# Designing a minibinder for a GIY-YIG nuclease family protein

The target is a GIY-YIG nuclease family protein from *Adlercreutzia mucosicola*.

Target sequence: MYVLECVDGSLYTGYAVDVQARLAVHNAGRGAKYTRARLPVSLLAFAEFPTKHDAMHAEYVFKQLTRNEKDALLARASHSSLAEALAELLG

Starting binder sequence: SSEAEELLEELKKLNPEAYEELKIYYFYQYGNDKEAREDFEDLSEEDKLELIKDDFSDVPGVTAEIVKLMVKAIKAMIKAQ

All structures and binding effects described here are computed predictions, not experimental measurements.

## Design 1: Ser57Val

Ser57, in a binder loop, only grazes target Val17. How does Ser57Val compare with the parent, the best design so far?

Predicted affinity is essentially unchanged, so the starting binder remains the parent. Valine does settle against target Val17, but this small hydrophobic contact apparently adds little.

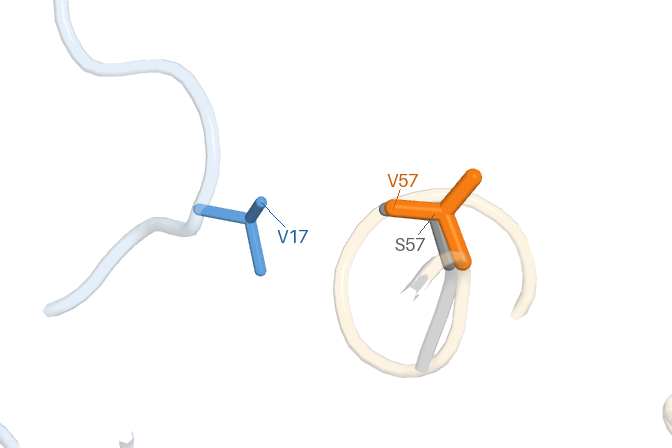
Ser57Val beside target Val17, with the old side chain gray, the new one orange and target residues blue. Dashes in these pictures mark polar contacts in a single prediction; some don't hold up in repeat predictions, and the text doesn't count them.

## Design 2: Leu7Phe

Leu7, in the binder's first helix, makes no lasting contact with the target. What does Leu7Phe do?

The design is superior by the score and becomes the parent. Phe7 also stays clear of the target, while binder Asp39 gains a contact with target Lys33. The larger side chain may adjust the binder's own packing, but the contacts do not establish a cause.

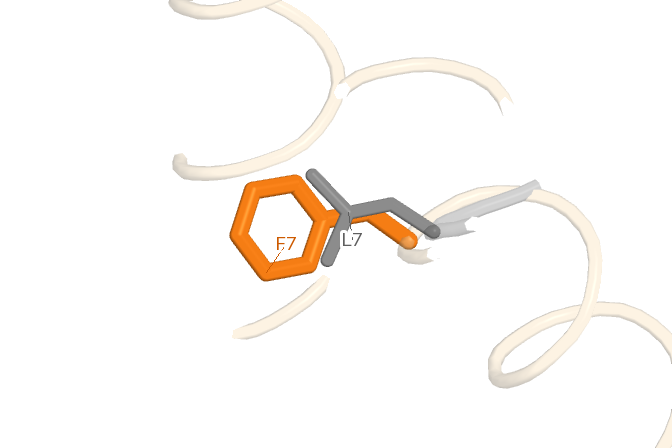
Leu7Phe, with no target residue near enough to draw.

## Design 3: Phe27Tyr

Phe27 lies in the binder's second helix and has no steady partner on the target. Does adding a hydroxyl through Phe27Tyr matter?

The design is level with the parent by the score and is not kept. Tyr27 finds no partner on the target either.

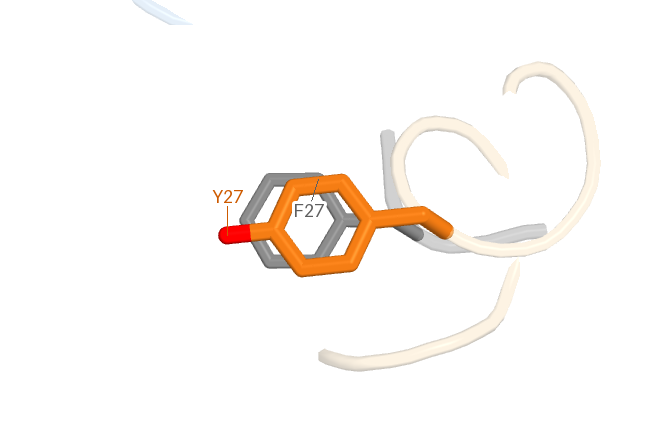
Phe27Tyr, with no target residue close enough to show.

## Design 4: Tyr25Asp

Binder Tyr25, also in helix 2, rests against target Tyr15 and Met56. What follows from Tyr25Asp?

Predicted affinity decreases, and tyrosine stays. Asp25 touches target Met56 but not Tyr15. Binder Gln29 also loses its hydrogen bond to target Glu59, and binder Glu38 and Asp39 lose contacts with target Lys33. A short, charged side chain is probably a poor substitute for a ring between these largely nonpolar neighbors.

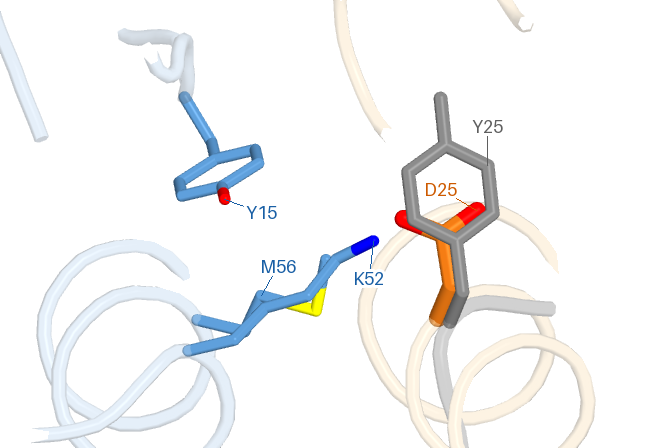
Tyr25Asp with target Tyr15, Lys52 and Met56.

## Design 5: Asp33Tyr/Asp54Trp

Binder loop residue Asp33 forms a salt bridge with target Lys63, and Asp54 in helix 4 brushes target Val17 and Arg22. How does Asp33Tyr/Asp54Trp fare?

It is far inferior by the score and is discarded. The binder cannot be placed reliably, so its new contacts are unknown. Losing the salt bridge or crowding in a tryptophan could each be responsible.

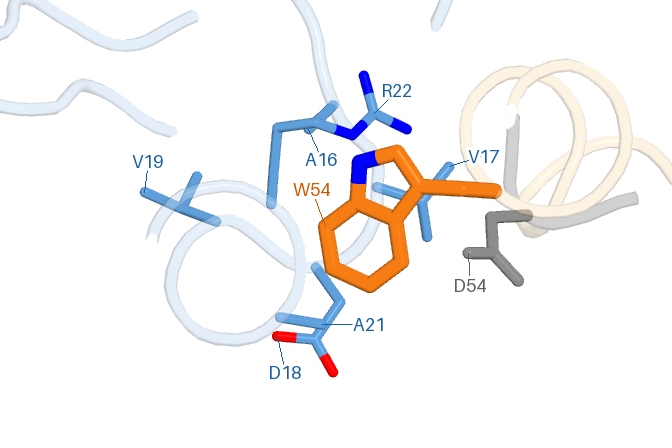
Asp54Trp, laid onto the parent's pose, with target residues including Val17, Asp18 and Arg22.

## Design 6: Glu17Lys

Glu17, in the binder's helix 2, has no persistent target contact. What happens when Glu17Lys reverses its charge?

The design is predicted to bind more tightly and becomes the parent. Lys17 does not engage the target, but binder Ile24 now meets target Met56, while binder Asp39 loses its packing with target Lys33. The benefit seems indirect, and these shifts do not clearly explain it.

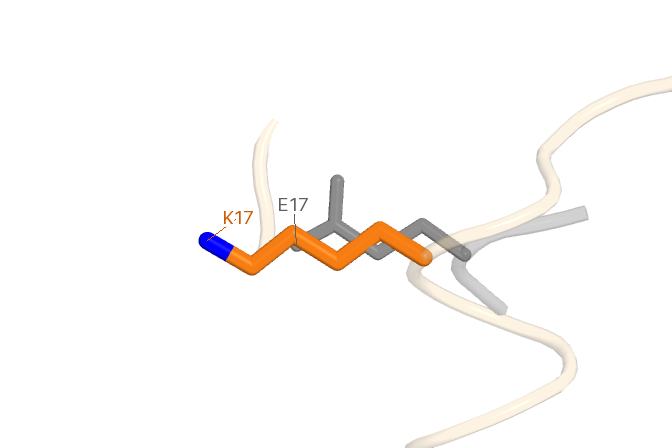
Glu17Lys, with no target residue within drawing range.

## Design 7: Asp42Glu

Asp42, in the binder's helix 3, makes a salt bridge with target Lys33. What is the effect of lengthening it with Asp42Glu?

Predicted affinity holds about steady, and the parent is retained. Glu42 pairs with both Lys33 and Arg36 on the target, but binder Ile24 loses touch with target Met56. That loss may offset the gain, or the added salt bridge may simply be worth little in competition with water.

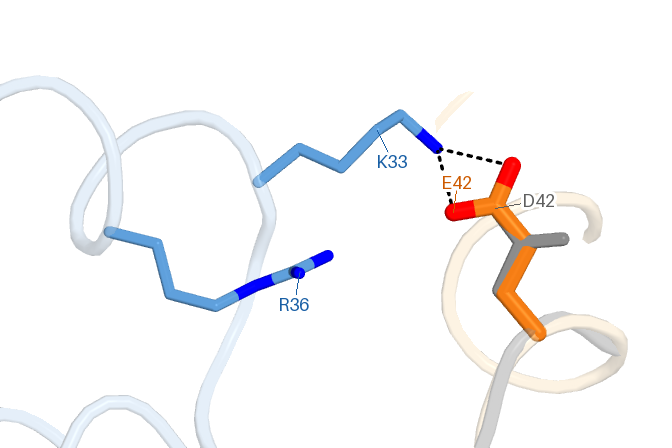
Asp42Glu with target Lys33 and Arg36.

## Design 8: Tyr28Val

Binder Tyr28, in helix 2, lies against target His53, Met56, His57 and Tyr60, and hydrogen-bonds to His53. How does the complex respond to Tyr28Val?

The substitution is predicted to destabilize it greatly and is dropped. Of those target partners, Val28 keeps only Met56. Binder Tyr25 also parts from target Tyr15, although binder Asp39 regains its packing with target Lys33. Valine likely lacks the reach to cover this stretch of target helix, and its side chain cannot hydrogen-bond.

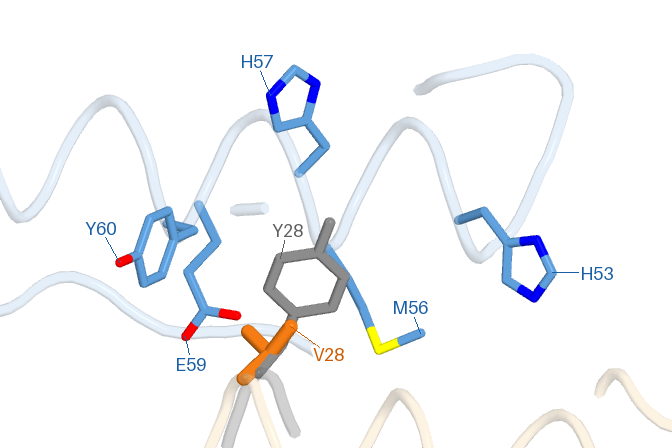
Tyr28Val with target His53, Met56, His57, Glu59 and Tyr60.

## Design 9: Tyr25Leu

The parent's Tyr25 still spans target Tyr15 and Met56. What does a hydrophobic replacement, Tyr25Leu, do?

This design is predicted to bind much more weakly and is set aside. Leu25 contacts target Met56 alone. Binder Ile24 comes away from target Met56, and binder Phe56 from target Lys52. Hydrophobicity by itself seems insufficient without the contact to target Tyr15.

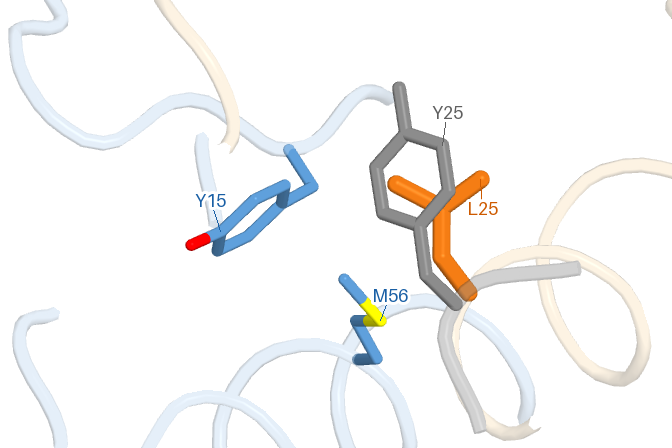
Tyr25Leu with target Tyr15 and Met56.

## Design 10: Tyr25Met

Methionine is longer and more flexible than leucine. How does Tyr25Met do between target Tyr15 and Met56, where binder Tyr25 sits?

Predicted affinity decreases sharply, so Tyr25 is kept. Met25 repeats the leucine pattern, including the lost contacts of binder Ile24 and Phe56. Aspartate, leucine and methionine all miss target Tyr15, which suggests that tyrosine's broad ring is what bridges the site.

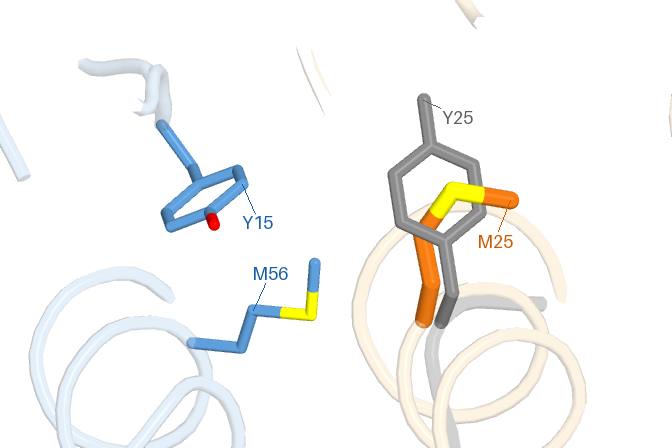
Tyr25Met with target Tyr15 and Met56.

## Design 11: Glu38Asp/Leu51Val

Binder Glu38, in helix 3, lightly touches target Lys33, and Leu51, in helix 4, skims target Arg22. What comes of shortening both with Glu38Asp/Leu51Val?

The pair is inferior by the score and is not adopted. Asp38 has no steady target contact, while Val51 still skims Arg22. These small differences explain little. Both new residues favor helices less than those they replace, which might contribute, but neither can be singled out.

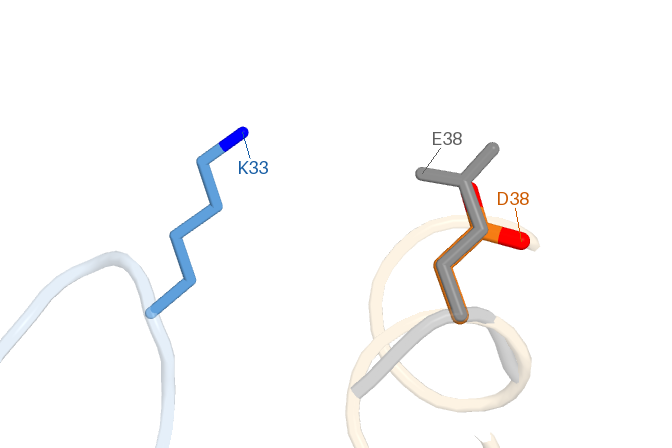
Glu38Asp with target Lys33.

## Design 12: Asp55Val

Binder Asp55, in helix 4, leans on target Tyr15, forms a salt bridge with target Arg22 and hydrogen-bonds through its backbone to target Lys52. What does Asp55Val change?

It is predicted to destabilize the complex, and aspartate stays. Val55 preserves the Tyr15 contact and the backbone bond but cannot form the salt bridge. Binder Leu51 now packs against target Arg22, and binder Asp54 bonds to the backbone of target Val17 and Asp18. However, binder Tyr25, Gln29 and Phe56 lose contacts with target Tyr15, Glu59 and Lys52, respectively. The charge pair probably helps hold the wider interface in register.

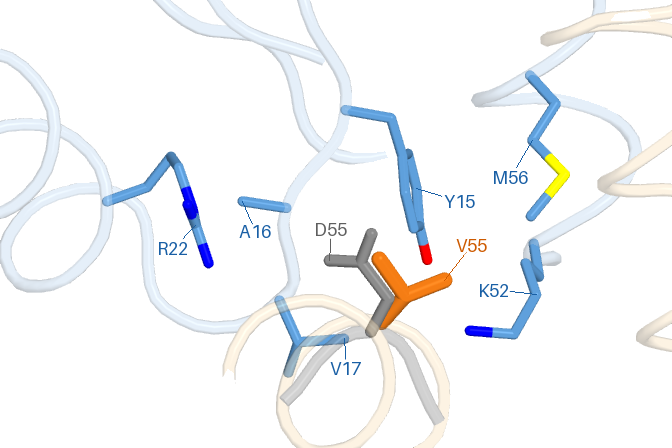
Asp55Val with target residues including Tyr15, Arg22 and Lys52.

## Design 13: Leu43Phe

Leu43, in the loop after the binder's helix 3, just reaches target Arg30. How does Leu43Phe compare?

Predicted affinity increases, making this the new parent. Phe43 lies against Gly31 in a target loop. Glycine has no side chain to shield its backbone, so it plausibly offers a good resting place for a flat ring.

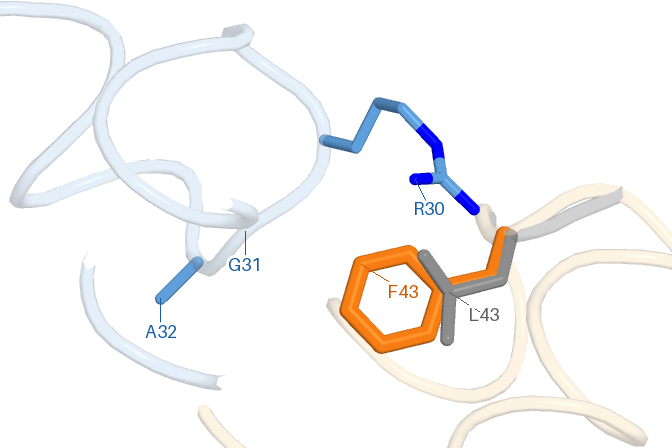
Leu43Phe with target Arg30, Gly31 and Ala32.

## Design 14: Glu50Gly/Asp58Leu

Binder Glu50, in helix 4, forms a salt bridge with target Arg30. Binder loop residue Asp58 forms another with target Lys52 and touches target Val17. What results from Glu50Gly/Asp58Leu?

The design is predicted to bind more weakly and is not carried forward. Both salt bridges disappear, though Leu58 keeps the Val17 contact and binder Gln29 gains one with target Met56. The lost charge pairs are a likely cause, and glycine may also loosen the helix, but the effects cannot be separated.

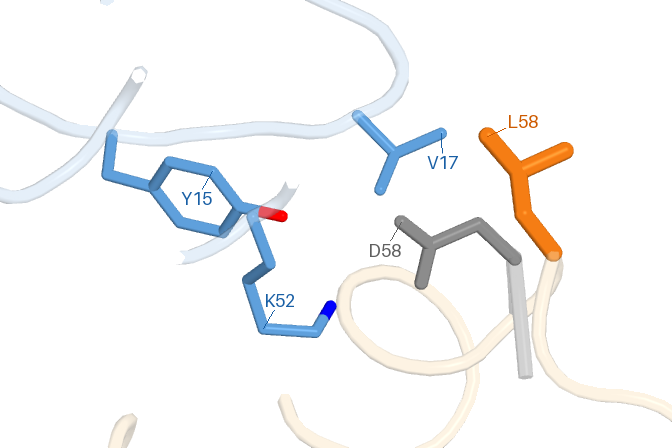
Asp58Leu with target Tyr15, Val17 and Lys52.

## Design 15: Phe43Met

Binder Phe43 now covers target Gly31. What happens with Phe43Met?

The design is inferior by the score, so phenylalanine remains. Met43 makes no lasting target contact. Since neither leucine nor methionine settles onto Gly31, ring shape appears to matter more here than hydrophobicity alone.

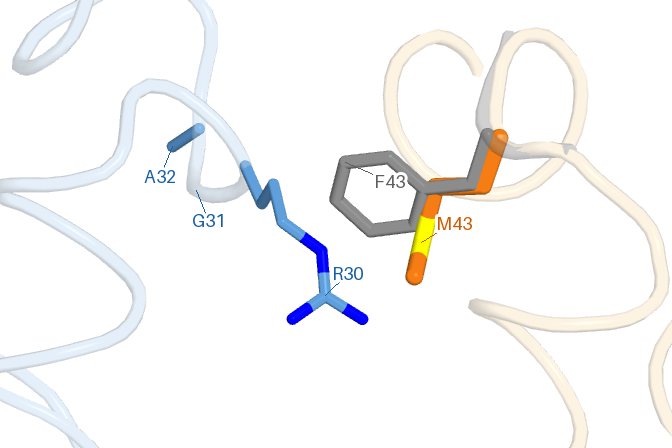
Phe43Met with target Arg30, Gly31 and Ala32.

## Design 16: Gln29Val/Phe56Asp

Binder Gln29, in helix 2, hydrogen-bonds to target Glu59, and binder Phe56, in helix 4, sits against target Lys52. How does Gln29Val/Phe56Asp perform?

It is far inferior by the score and is abandoned. No trustworthy binding arrangement emerges. Valine's side chain cannot supply the hydrogen bond, and replacing phenylalanine with a charge might disturb the binder's own packing. Either or both could account for the result.

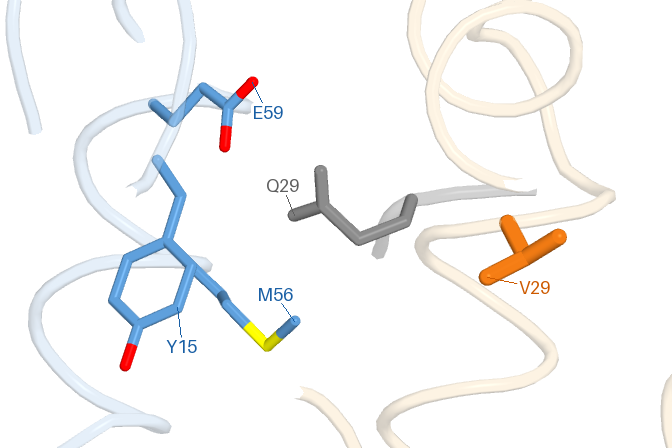
Gln29Val with target Tyr15, Met56 and Glu59.

## Design 17: Gln29Arg/Glu50Gln

In the parent, Gln29 bonds to target Glu59 and Glu50 pairs with target Arg30. What is the net effect of Gln29Arg/Glu50Gln?

Predicted affinity decreases, and the parent stands. Arg29 forms a salt bridge with target Glu59, touches target Tyr15 and Met56, and hydrogen-bonds to the Tyr15 backbone. Yet it also brings positive charge close to target Arg22. Gln50 no longer holds target Arg30, and binder Tyr25 loses target Tyr15. Repulsion and lost contacts may outweigh the gains, though neither substitution is tested alone.

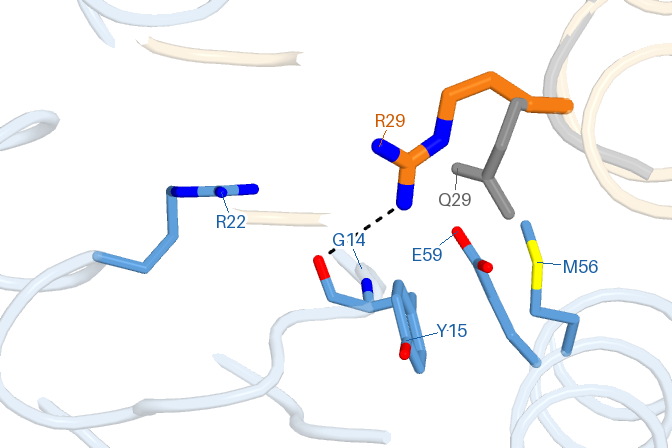
Gln29Arg with target residues including Tyr15, Arg22, Met56 and Glu59.

## Design 18: Glu21Lys

Glu21, in the binder's helix 2, lies alongside target Lys52 in the current parent. What does the charge reversal Glu21Lys bring?

It is predicted to destabilize the complex substantially and is left behind. Lys21 touches target Lys52 and Met56 and hydrogen-bonds to target Tyr15. Meanwhile, binder Tyr28 loses its packing with target His53, and binder Asp55 and Phe56 lose their contacts with target Lys52. A positive charge beside that lysine may unsettle the surrounding interface.

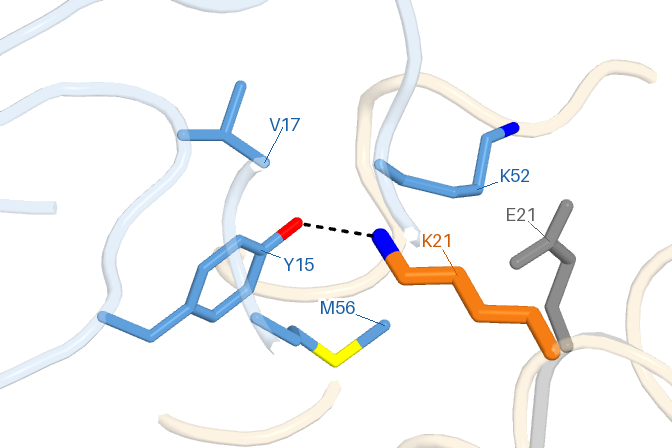
Glu21Lys with target Tyr15, Val17, Lys52 and Met56.

## Design 19: Glu21Leu/Asn32Gly

Binder Glu21 flanks target Lys52, and binder loop residue Asn32 makes glancing contact with target Tyr60. How does Glu21Leu/Asn32Gly turn out?

The design is predicted to bind more tightly and replaces the parent. Leu21 stays against target Lys52, which binder Asp58 and Val59 now pack against too, while Gly32 has no steady target contact. Leucine may suit the lysine's hydrocarbon stem, and glycine may ease the loop's turn, but the gain belongs to the pair.

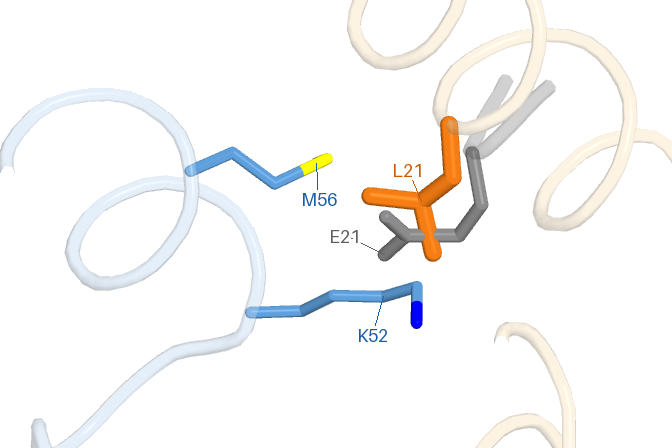
Glu21Leu with target Lys52 and Met56.

## What this target wants from a binder

Design 19 is the best overall, carrying Leu7Phe/Glu17Lys/Glu21Leu/Asn32Gly/Leu43Phe. It is far superior to the starting binder by the score, and its interface is predicted with confidence.

Final binder sequence: SSEAEEFLEELKKLNPKAYELLKIYYFYQYGGDKEAREDFEDFSEEDKLELIKDDFSDVPGVTAEIVKLMVKAIKAMIKAQ

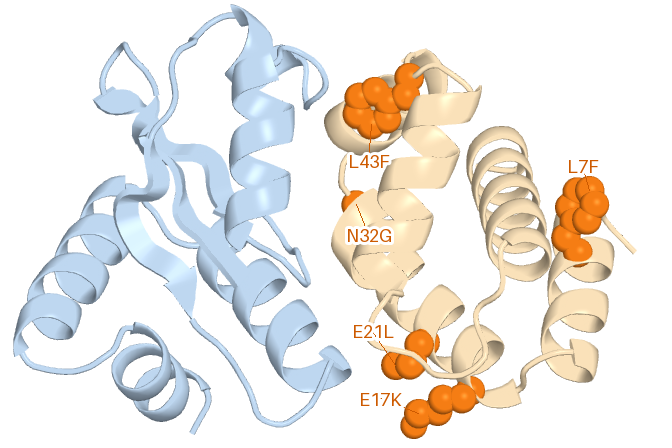
The whole final complex, with the target pale blue, the binder pale orange and side chains that differ from the start as orange spheres.

The predictions favor aromatic rings at three binder positions: Tyr25 across target Tyr15 and Met56, Tyr28 along the target helix from His53 to Tyr60, and Phe43 over target Gly31. Binder Ile24 adds nonpolar contact with target His53 and Met56.

They also favor acidic partners for the target's positive charges. The clearest case is binder Asp55 with target Arg22. Binder Asp33 pairs with target Lys63, Asp42 with target Lys33, Asp47 and Glu50 with target Arg30, and Asp58 with target Lys52, though none is removed on its own. Position 42 accepts either acid.

Around target Lys52, the best model places nonpolar binder residues Leu21, Phe56 and Val59, and binder Gln29 keeps its hydrogen bond to target Glu59. Away from the interface, Phe7 and Lys17 are favored for reasons that remain unclear.

The predictions argue against replacing the three rings with nonaromatic side chains, removing the charge at binder position 55, or putting lysine at binder position 21 beside target Lys52. They also give little reward for added contacts that come at the expense of established ones.